# Tuning a nanobody against a Burkholderiaceae glutaredoxin family protein

A helix studded with charged side chains, next to an exposed strand, poses an awkward chemical problem: a binder must bury surface without stranding polar groups that water would otherwise satisfy. This glutaredoxin family protein from Burkholderiaceae offers such a site. All structures here are modeled, so every effect on binding is a prediction rather than a measurement.

Target sequence: MKRASGAPFVLYGRAWCHLCEDMRAELEPIAARHGLGVEWIDIDEDPLLEARYNERVPVLMLDGVELCQYRLDVRAVNAALDAREPRGR

Starting nanobody: QVQLQESGGGLVQAGGSLRLSCTTSGLTSSIAALSWFRQAPGEEREFVGAIDWSTGSTDYADSVKGRFTISRDNAKNTFYLQMNSLKTEDTAVYYCAALVRYSGYNSYSRQYWGQGTQVTVSS

The two are predicted to dock like this:
């Protein structure tokens, strides 16, 4: 798999995919709040990715762990971010 | 090359006000969000607030709600942090950050950071 930026969030999607665009738009404010980047990967550009994700897009990953598909699950994302960052005292 | 430059930091008495500015330059794509963070000595960097560039919707950390306001100047790629009712606990280096969208073979959003401006609130 080719990564352009190495961003912690990776969103697998397709061109012409309204759900994918919606998930990206909902994710970006959260990523900004946490100082993180987001990488979009078009699964149709790689036969292995297309085979793996097929009809499942959009799929959101954080640090290689799948968090949600189809629609952004804000609670799952926030929980994963809390576990990722050290808790302040 | 994307560059962010903060300005407006300084020394202010508790209860006072200060306005920080962040100017962006070198953009080849669109800004998704603009954010302010701060870091006091020996502490982790802390989110202060953000503005969604397209909608103007804002979000703030609980510690600053009602005292700090983010706004933007659509004509100048500049956004502001108005800080009112300042407390000594607000002393920190303040950083602006931009989440910038790029399109191409693989699309992505990347976070860029300014160098910081010192705000010191004296009692």
């Amino acid at each position: 798999m080719k990564r352009a930026s190495g961003a912690p969030f990776v969103l697998y999607g397709r061109a012409w995919c309204h759900l994918c665009e919606d998930m990206r738009a909902e994710l970006e404010p959260i990523a900004a709040r946490h100082g993180l980047g987001v990488e979009w990967i078009d699964i149709d550009e790689d036969p292995l990715l297309e085979a793996r994700y097929n009809e499942r897009v959009p799929v959101l990953m954080l640090d290689g762990v799948e968090l949600c598909q189809y629609r952004l699950d804000v609670r799952a994302v926030n929980a994963a971010l809390d576990a990722r960052e050290p808790r302040g005292r | 090359q994307v560059q962010l430059q903060e300005s407006g930091g300084g020394l202010v008495q508790a209860g006072g006000s200060l306005r920080l500015s962040c100017t962006t330059s070198g953009l080849t794509s669109s800004i998704a969000a603009l954010s302010w963070f701060r870091q006091a000595p020996g502490e982790e960097r802390e989110f202060v607030g953000a503005i969604d560039w397209s909608t103007g919707s804002t979000d703030y950390a609980d510690s600053v709600k009602g005292r700090f306001t983010i706004s933007r100047d659509n004509a100048k790629n500049t956004f502001y942090l108005q800080m009112n009712s300042l407390k000594t606990e607000d002393t920190a280096v303040y950083y602006c950050a931009a989440l910038v969208r790029y399109s191409g073979y693989n699309s992505y959003s990347r976070q860029y950071w300014g160098q910081g401006t010192q705000v010191t609130v004296s009692s």

Numbering runs sequentially along each chain, not by an antibody scheme. Every mutation is in the nanobody, and each step is made on and compared with the incumbent, the best design so far.

## CDR3 along the helix and strand

Step 1 is Tyr102Phe, at a CDR3 position with no steady target contact. The predicted binding is essentially unchanged, and the starting design stays. Phe102 also makes no steady contact, so the hydroxyl seems dispensable.

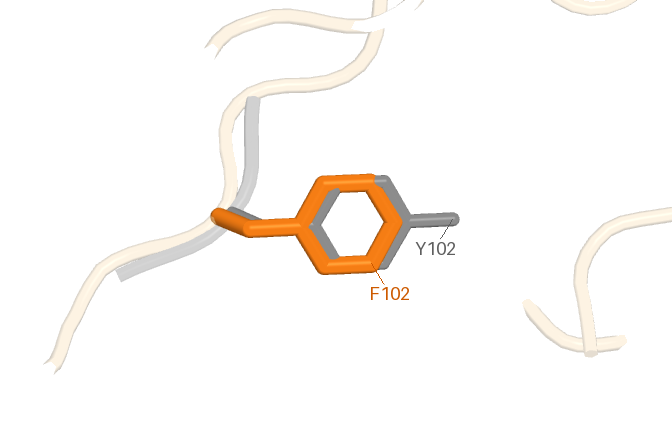
Tyr102Phe, with no target residue near enough to draw; close-ups show old side chains in gray, new ones in orange and target residues in blue. The close-ups each come from a single predicted structure, whose polar contacts are dashed; the text follows the consensus of the predictions, so the two can differ.

Step 2 combines Leu99Trp and Ser107Ala. Leu99 rests against the target's helical Glu28 and Ala32, while Ser107 touches target Trp40 and hydrogen-bonds to it, backbone to backbone. The pair underperforms in silico and is dropped. No reliable pose emerges; the bulky indole is a suspect, but the two effects cannot be separated.

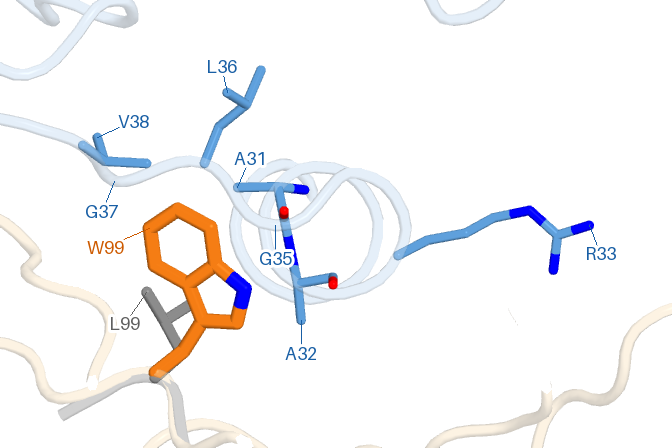
Leu99Trp as an overlay, near target Ala31, Ala32 and Val38.

Step 3 tries Leu99Phe alone at that Glu28 and Ala32 contact. It is predicted to destabilize the complex, so leucine stays. The pose is again uncertain. A rigid ring may fit poorly where a smaller, branched side chain meets the helix.

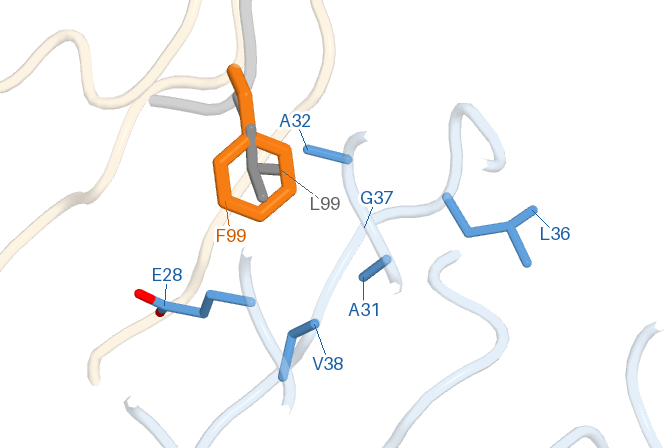
Leu99Phe near target Glu28, Ala31 and Ala32.

Step 4, Tyr108Phe, alters a ring lying against target Ala4, Ser5 and Glu39. It performs on a par with the incumbent and is not kept. Phe108 retains only the Glu39 contact, suggesting that the others contribute little.

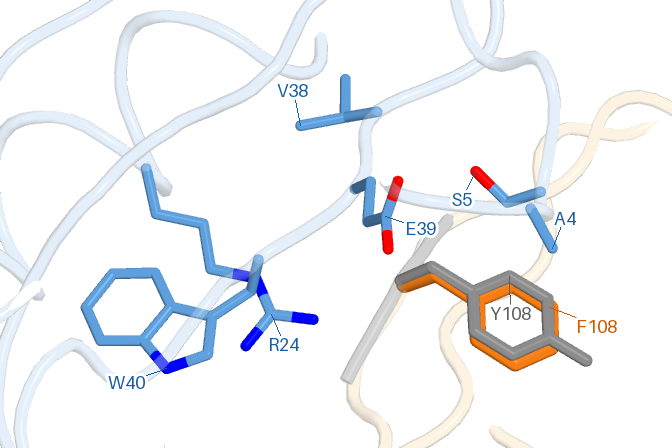
Tyr108Phe near target Ala4, Ser5 and Glu39.

Step 5, Asn106Gln, lengthens a side chain that grazes target Ala4 and the stretch from Glu39 to Asp42. The change is computed to be neutral, and asparagine remains. Gln106 hydrogen-bonds to target Glu39 and nanobody Ala32 meets target Glu28, but nanobody Tyr105 leaves target Glu45. These gains and losses may cancel.

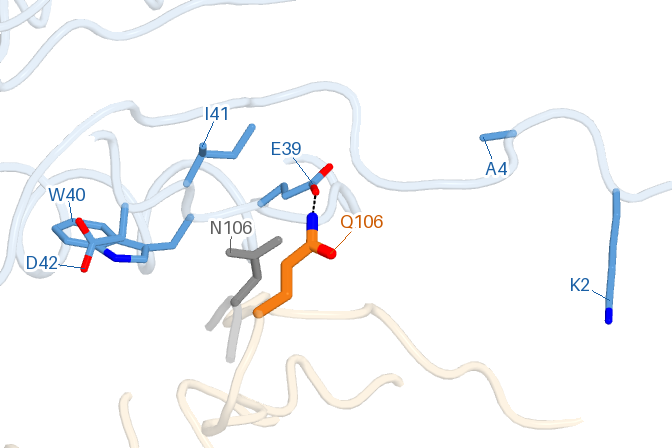
Asn106Gln near target Glu39, Trp40 and Asp42.

Step 6 joins Leu99Phe, at the helix contact, with Tyr108Phe, beside target Ala4, Ser5 and Glu39. This variant is predicted to bind much more weakly and is discarded. It has no dependable pose. The single mutations implicate Phe99, though they do not explain why the pair fares worse still.

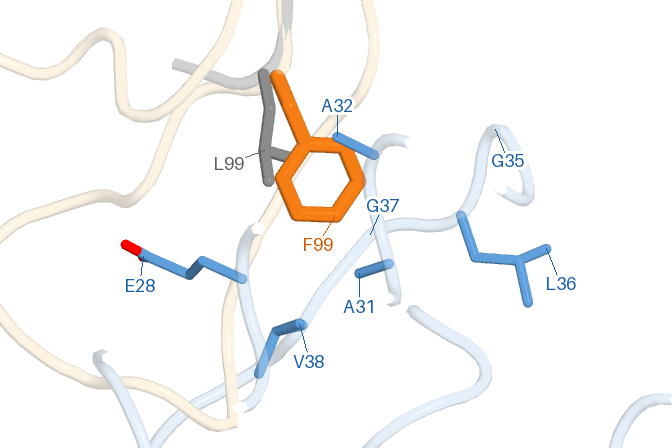
Leu99Phe as an overlay, near target Glu28, Ala32 and Val38.

## CDR1 and CDR2 beside the helix

Step 7 pairs Asp52Leu in CDR2 with Tyr102Phe; neither original residue touches the target consistently. The pair is predicted to stabilize the complex and becomes the incumbent. Leu52 now sits against target Pro29, while Phe102 remains uninvolved. Nanobody Asn106 gains contact with target Ile41, and nanobody Ser109 loses its hydrogen bond to target Glu28. Since Tyr102Phe was neutral alone, Leu52 is the likelier cause: it replaces a charge with a hydrocarbon surface suited to the proline ring.

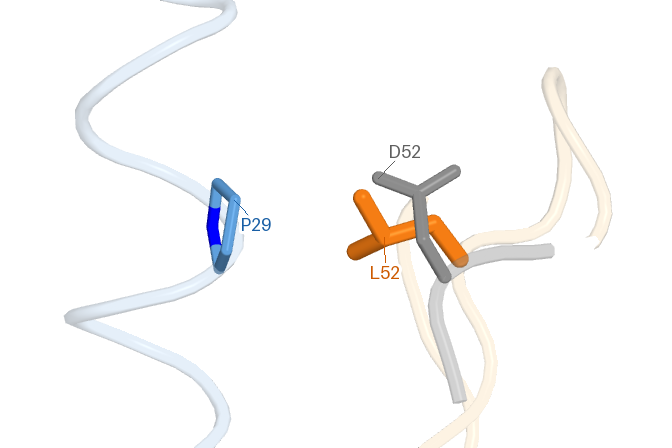
Asp52Leu beside target Pro29.

Step 8 is Ala32Met in CDR1, where the nanobody's methyl group touches target Glu28. It is computed to be strongly unfavorable, so alanine stays. The model finds no convincing pose, perhaps because methionine needs more room than this contact allows.

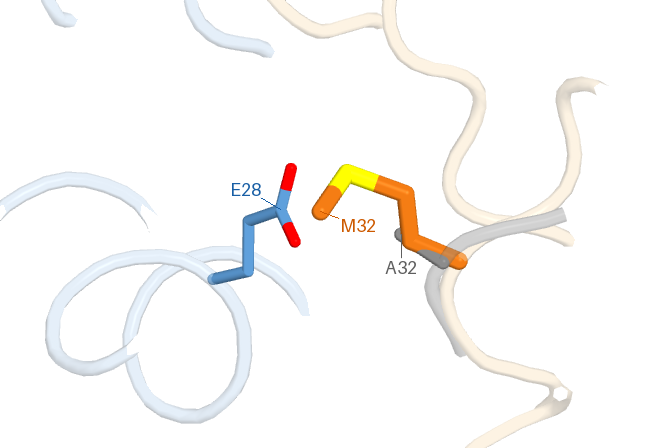
Ala32Met as an overlay, beside target Glu28.

## The strand edge and its surroundings

Step 9, Asn106Thr, replaces the residue now resting on target Ile41. The variant underperforms in silico and is set aside. Thr106 only brushes target Trp40. Its shorter, beta-branched side chain may lack the reach of asparagine or glutamine.

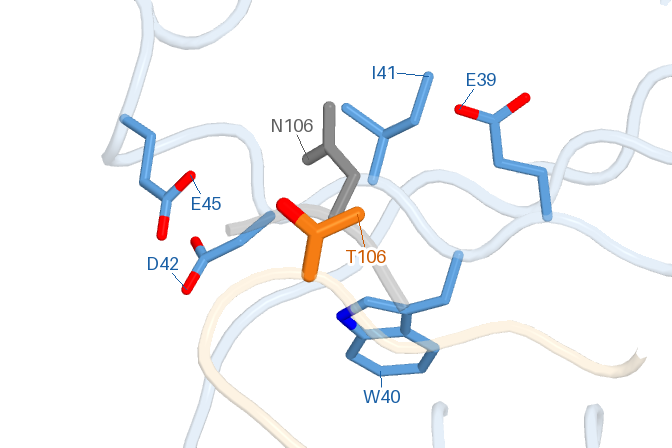
Asn106Thr near target Trp40 and Ile41.

Step 10, Tyr108Gly, removes the ring lying against target Glu39. The variant is predicted to bind more tightly and takes over as incumbent. Gly108 only skims target Val38 and Trp40, while nanobody Arg101 gains packing against target Glu28. With phenylalanine neutral and glycine favorable, losing the ring or freeing the backbone may let CDR3 settle better.

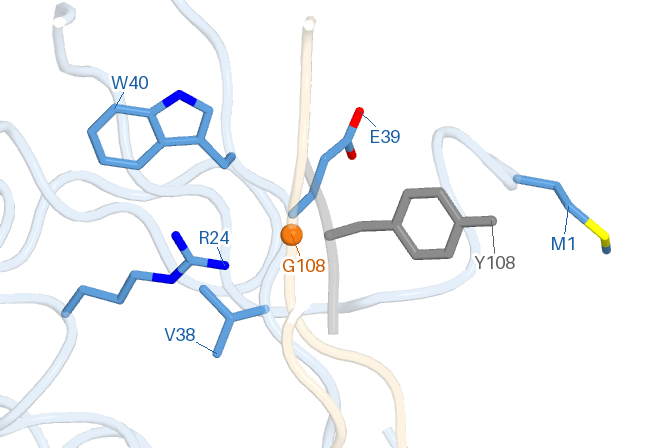
Tyr108Gly near target Val38, Glu39 and Trp40.

Step 11 revisits Ala32Met, with the nanobody's alanine still touching target Glu28. It is predicted to destabilize the complex severely and is rejected. There is again no trustworthy pose, consistent with crowding that Gly108 does not relieve.

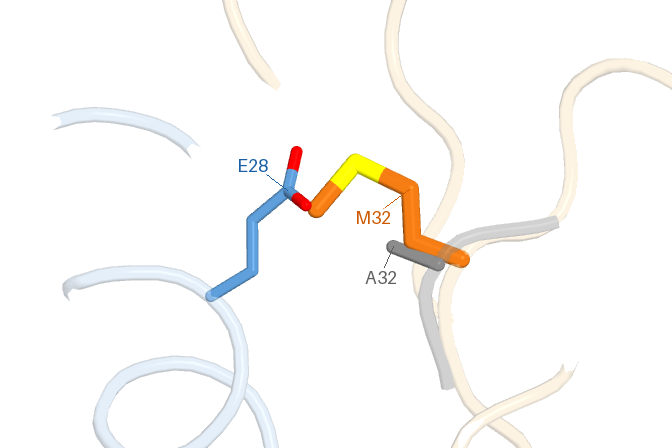
Ala32Met as an overlay, next to target Glu28.

Step 12, Ser107Leu, changes the residue whose backbone hydrogen-bonds to target Trp40. It outperforms the incumbent in silico by a wide margin and replaces it. That bond no longer appears, but Leu107 nestles against target Cys20, Glu21, Arg24 and Trp40. Nanobody Tyr105 also reaches target Ala15 and Trp16, and framework Glu44 meets target Pro86. Leucine probably fills a nonpolar patch between helix and strand, formed partly by the carbon stems of charged residues, that serine is too small to cover.

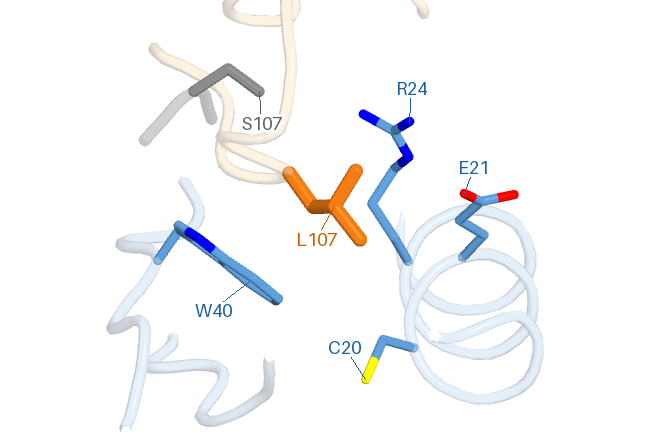
Ser107Leu as an overlay, among target Cys20, Glu21, Arg24 and Trp40.

## The Trp16 loop and the flanks of CDR3

Step 13, Tyr105Arg, swaps the ring on target Ala15 and Trp16 for a cation. Predicted binding holds level, and tyrosine stays. Arg105 keeps the Trp16 contact, plausibly because arginine also lies well against an indole. Nanobody Gln111 loses its hydrogen bond to the backbone of target Leu36.

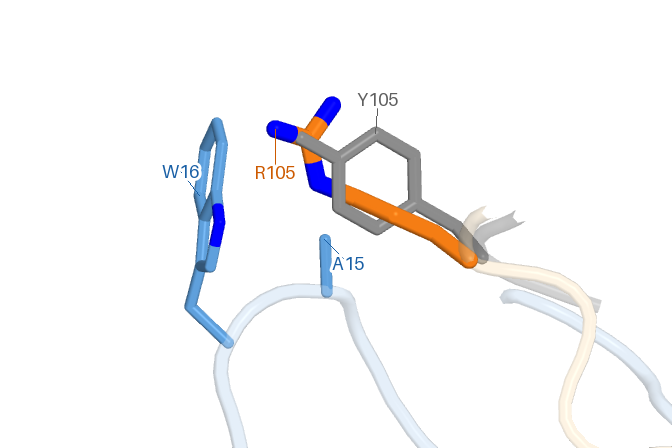
Tyr105Arg beside target Ala15 and Trp16.

Step 14 puts Tyr105Asn at the same Ala15 and Trp16 contact. This is computed to make little difference, and the incumbent stands. Asn105 instead forms a backbone hydrogen bond with target Trp40. Three quite different side chains perform alike, so the position appears permissive.

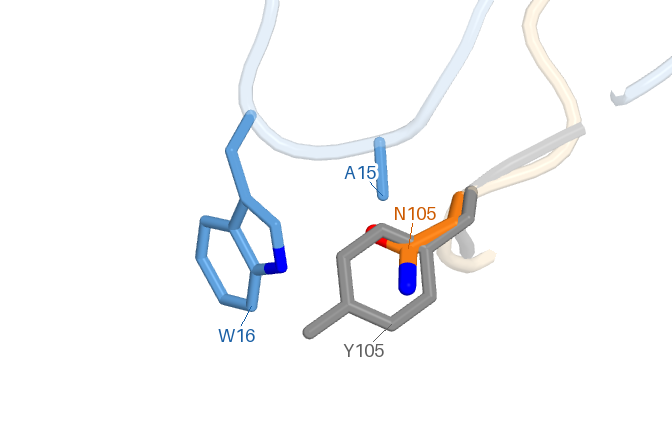
Tyr105Asn beside target Ala15 and Trp16.

Step 15 combines Ser35Val and Leu99Tyr. The CDR1 serine lightly touches target Ala32, and Leu99 still lies on target Glu28 and Ala32. The combination is computed to be highly unfavorable and is dropped. No pose is well defined. The result fits the other aromatics at position 99, although Val35 may share the blame.

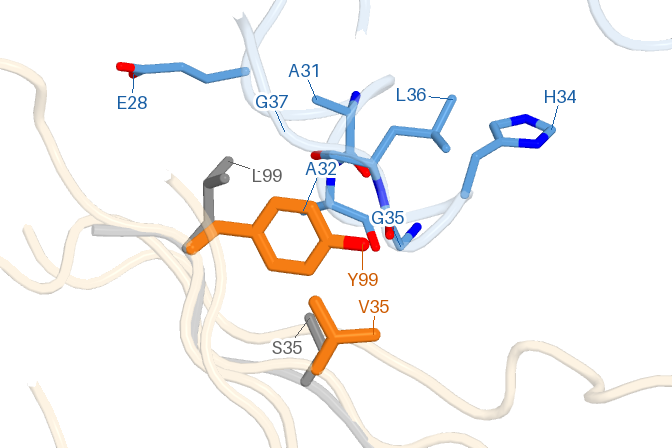
Leu99Tyr and Ser35Val as an overlay, near target Glu28 and Ala32.

Step 16 combines Asn106Thr and Ser109His. Asn106 now rests on target Trp40, and Ser109 pairs its backbone with that of target Val38. The variant is predicted to bind far more weakly and is not adopted. The pose shifts: Thr106 has no steady contact, and His109 packs against and hydrogen-bonds to target Asp44 and Glu50. Nanobody Phe37, Tyr105 and Gln111 lose their contacts with target Arg33, Ala15 and Leu36, respectively. The new bonds apparently cannot repay the disruption, and because Thr106 was already unfavorable in an earlier design, histidine's share is unclear.

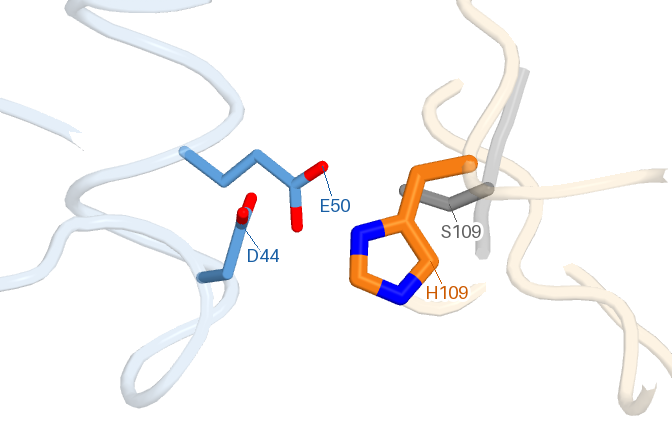
Ser109His as an overlay, with target Asp44 and Glu50.

## What this target asks of a binder

The best design comes from step 12 and carries Asp52Leu, Tyr102Phe, Ser107Leu and Tyr108Gly. It far outperforms the starting nanobody in silico, with a confidently modeled interface.

Final nanobody: QVQLQESGGGLVQAGGSLRLSCTTSGLTSSIAALSWFRQAPGEEREFVGAILWSTGSTDYADSVKGRFTISRDNAKNTFYLQMNSLKTEDTAVYYCAALVRFSGYNLGSRQYWGQGTQVTVSS

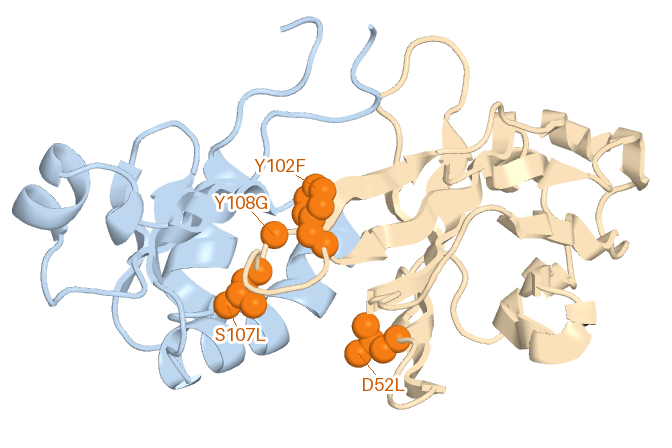
The final complex, with the target in pale blue, the nanobody in pale orange and the mutated side chains as orange spheres.

The predictions favor aliphatic side chains at three nanobody positions: Leu107 between target Cys20, Glu21, Arg24 and Trp40; Leu99 on target Glu28 and Ala32; and probably Leu52 on target Pro29. They also favor a small alanine at nanobody position 32, glycine at 108, and an amide side chain at 106.

Other contacts support the modeled interface but are not tested individually. Nanobody Asp59 and Arg101 form salt bridges with target Arg33 and Glu28, respectively, and framework Phe37 and Phe47 flank that arginine. The backbone of nanobody Ser109 pairs with target Val38, while nanobody Gln111 and Trp113 cover target Gly35.

Nanobody positions 102 and 105 tolerate the substitutions tried. The predictions argue against aromatics at 99, methionine at 32 and threonine at 106, and give no reason to pursue new hydrogen bonds at the expense of the existing pose.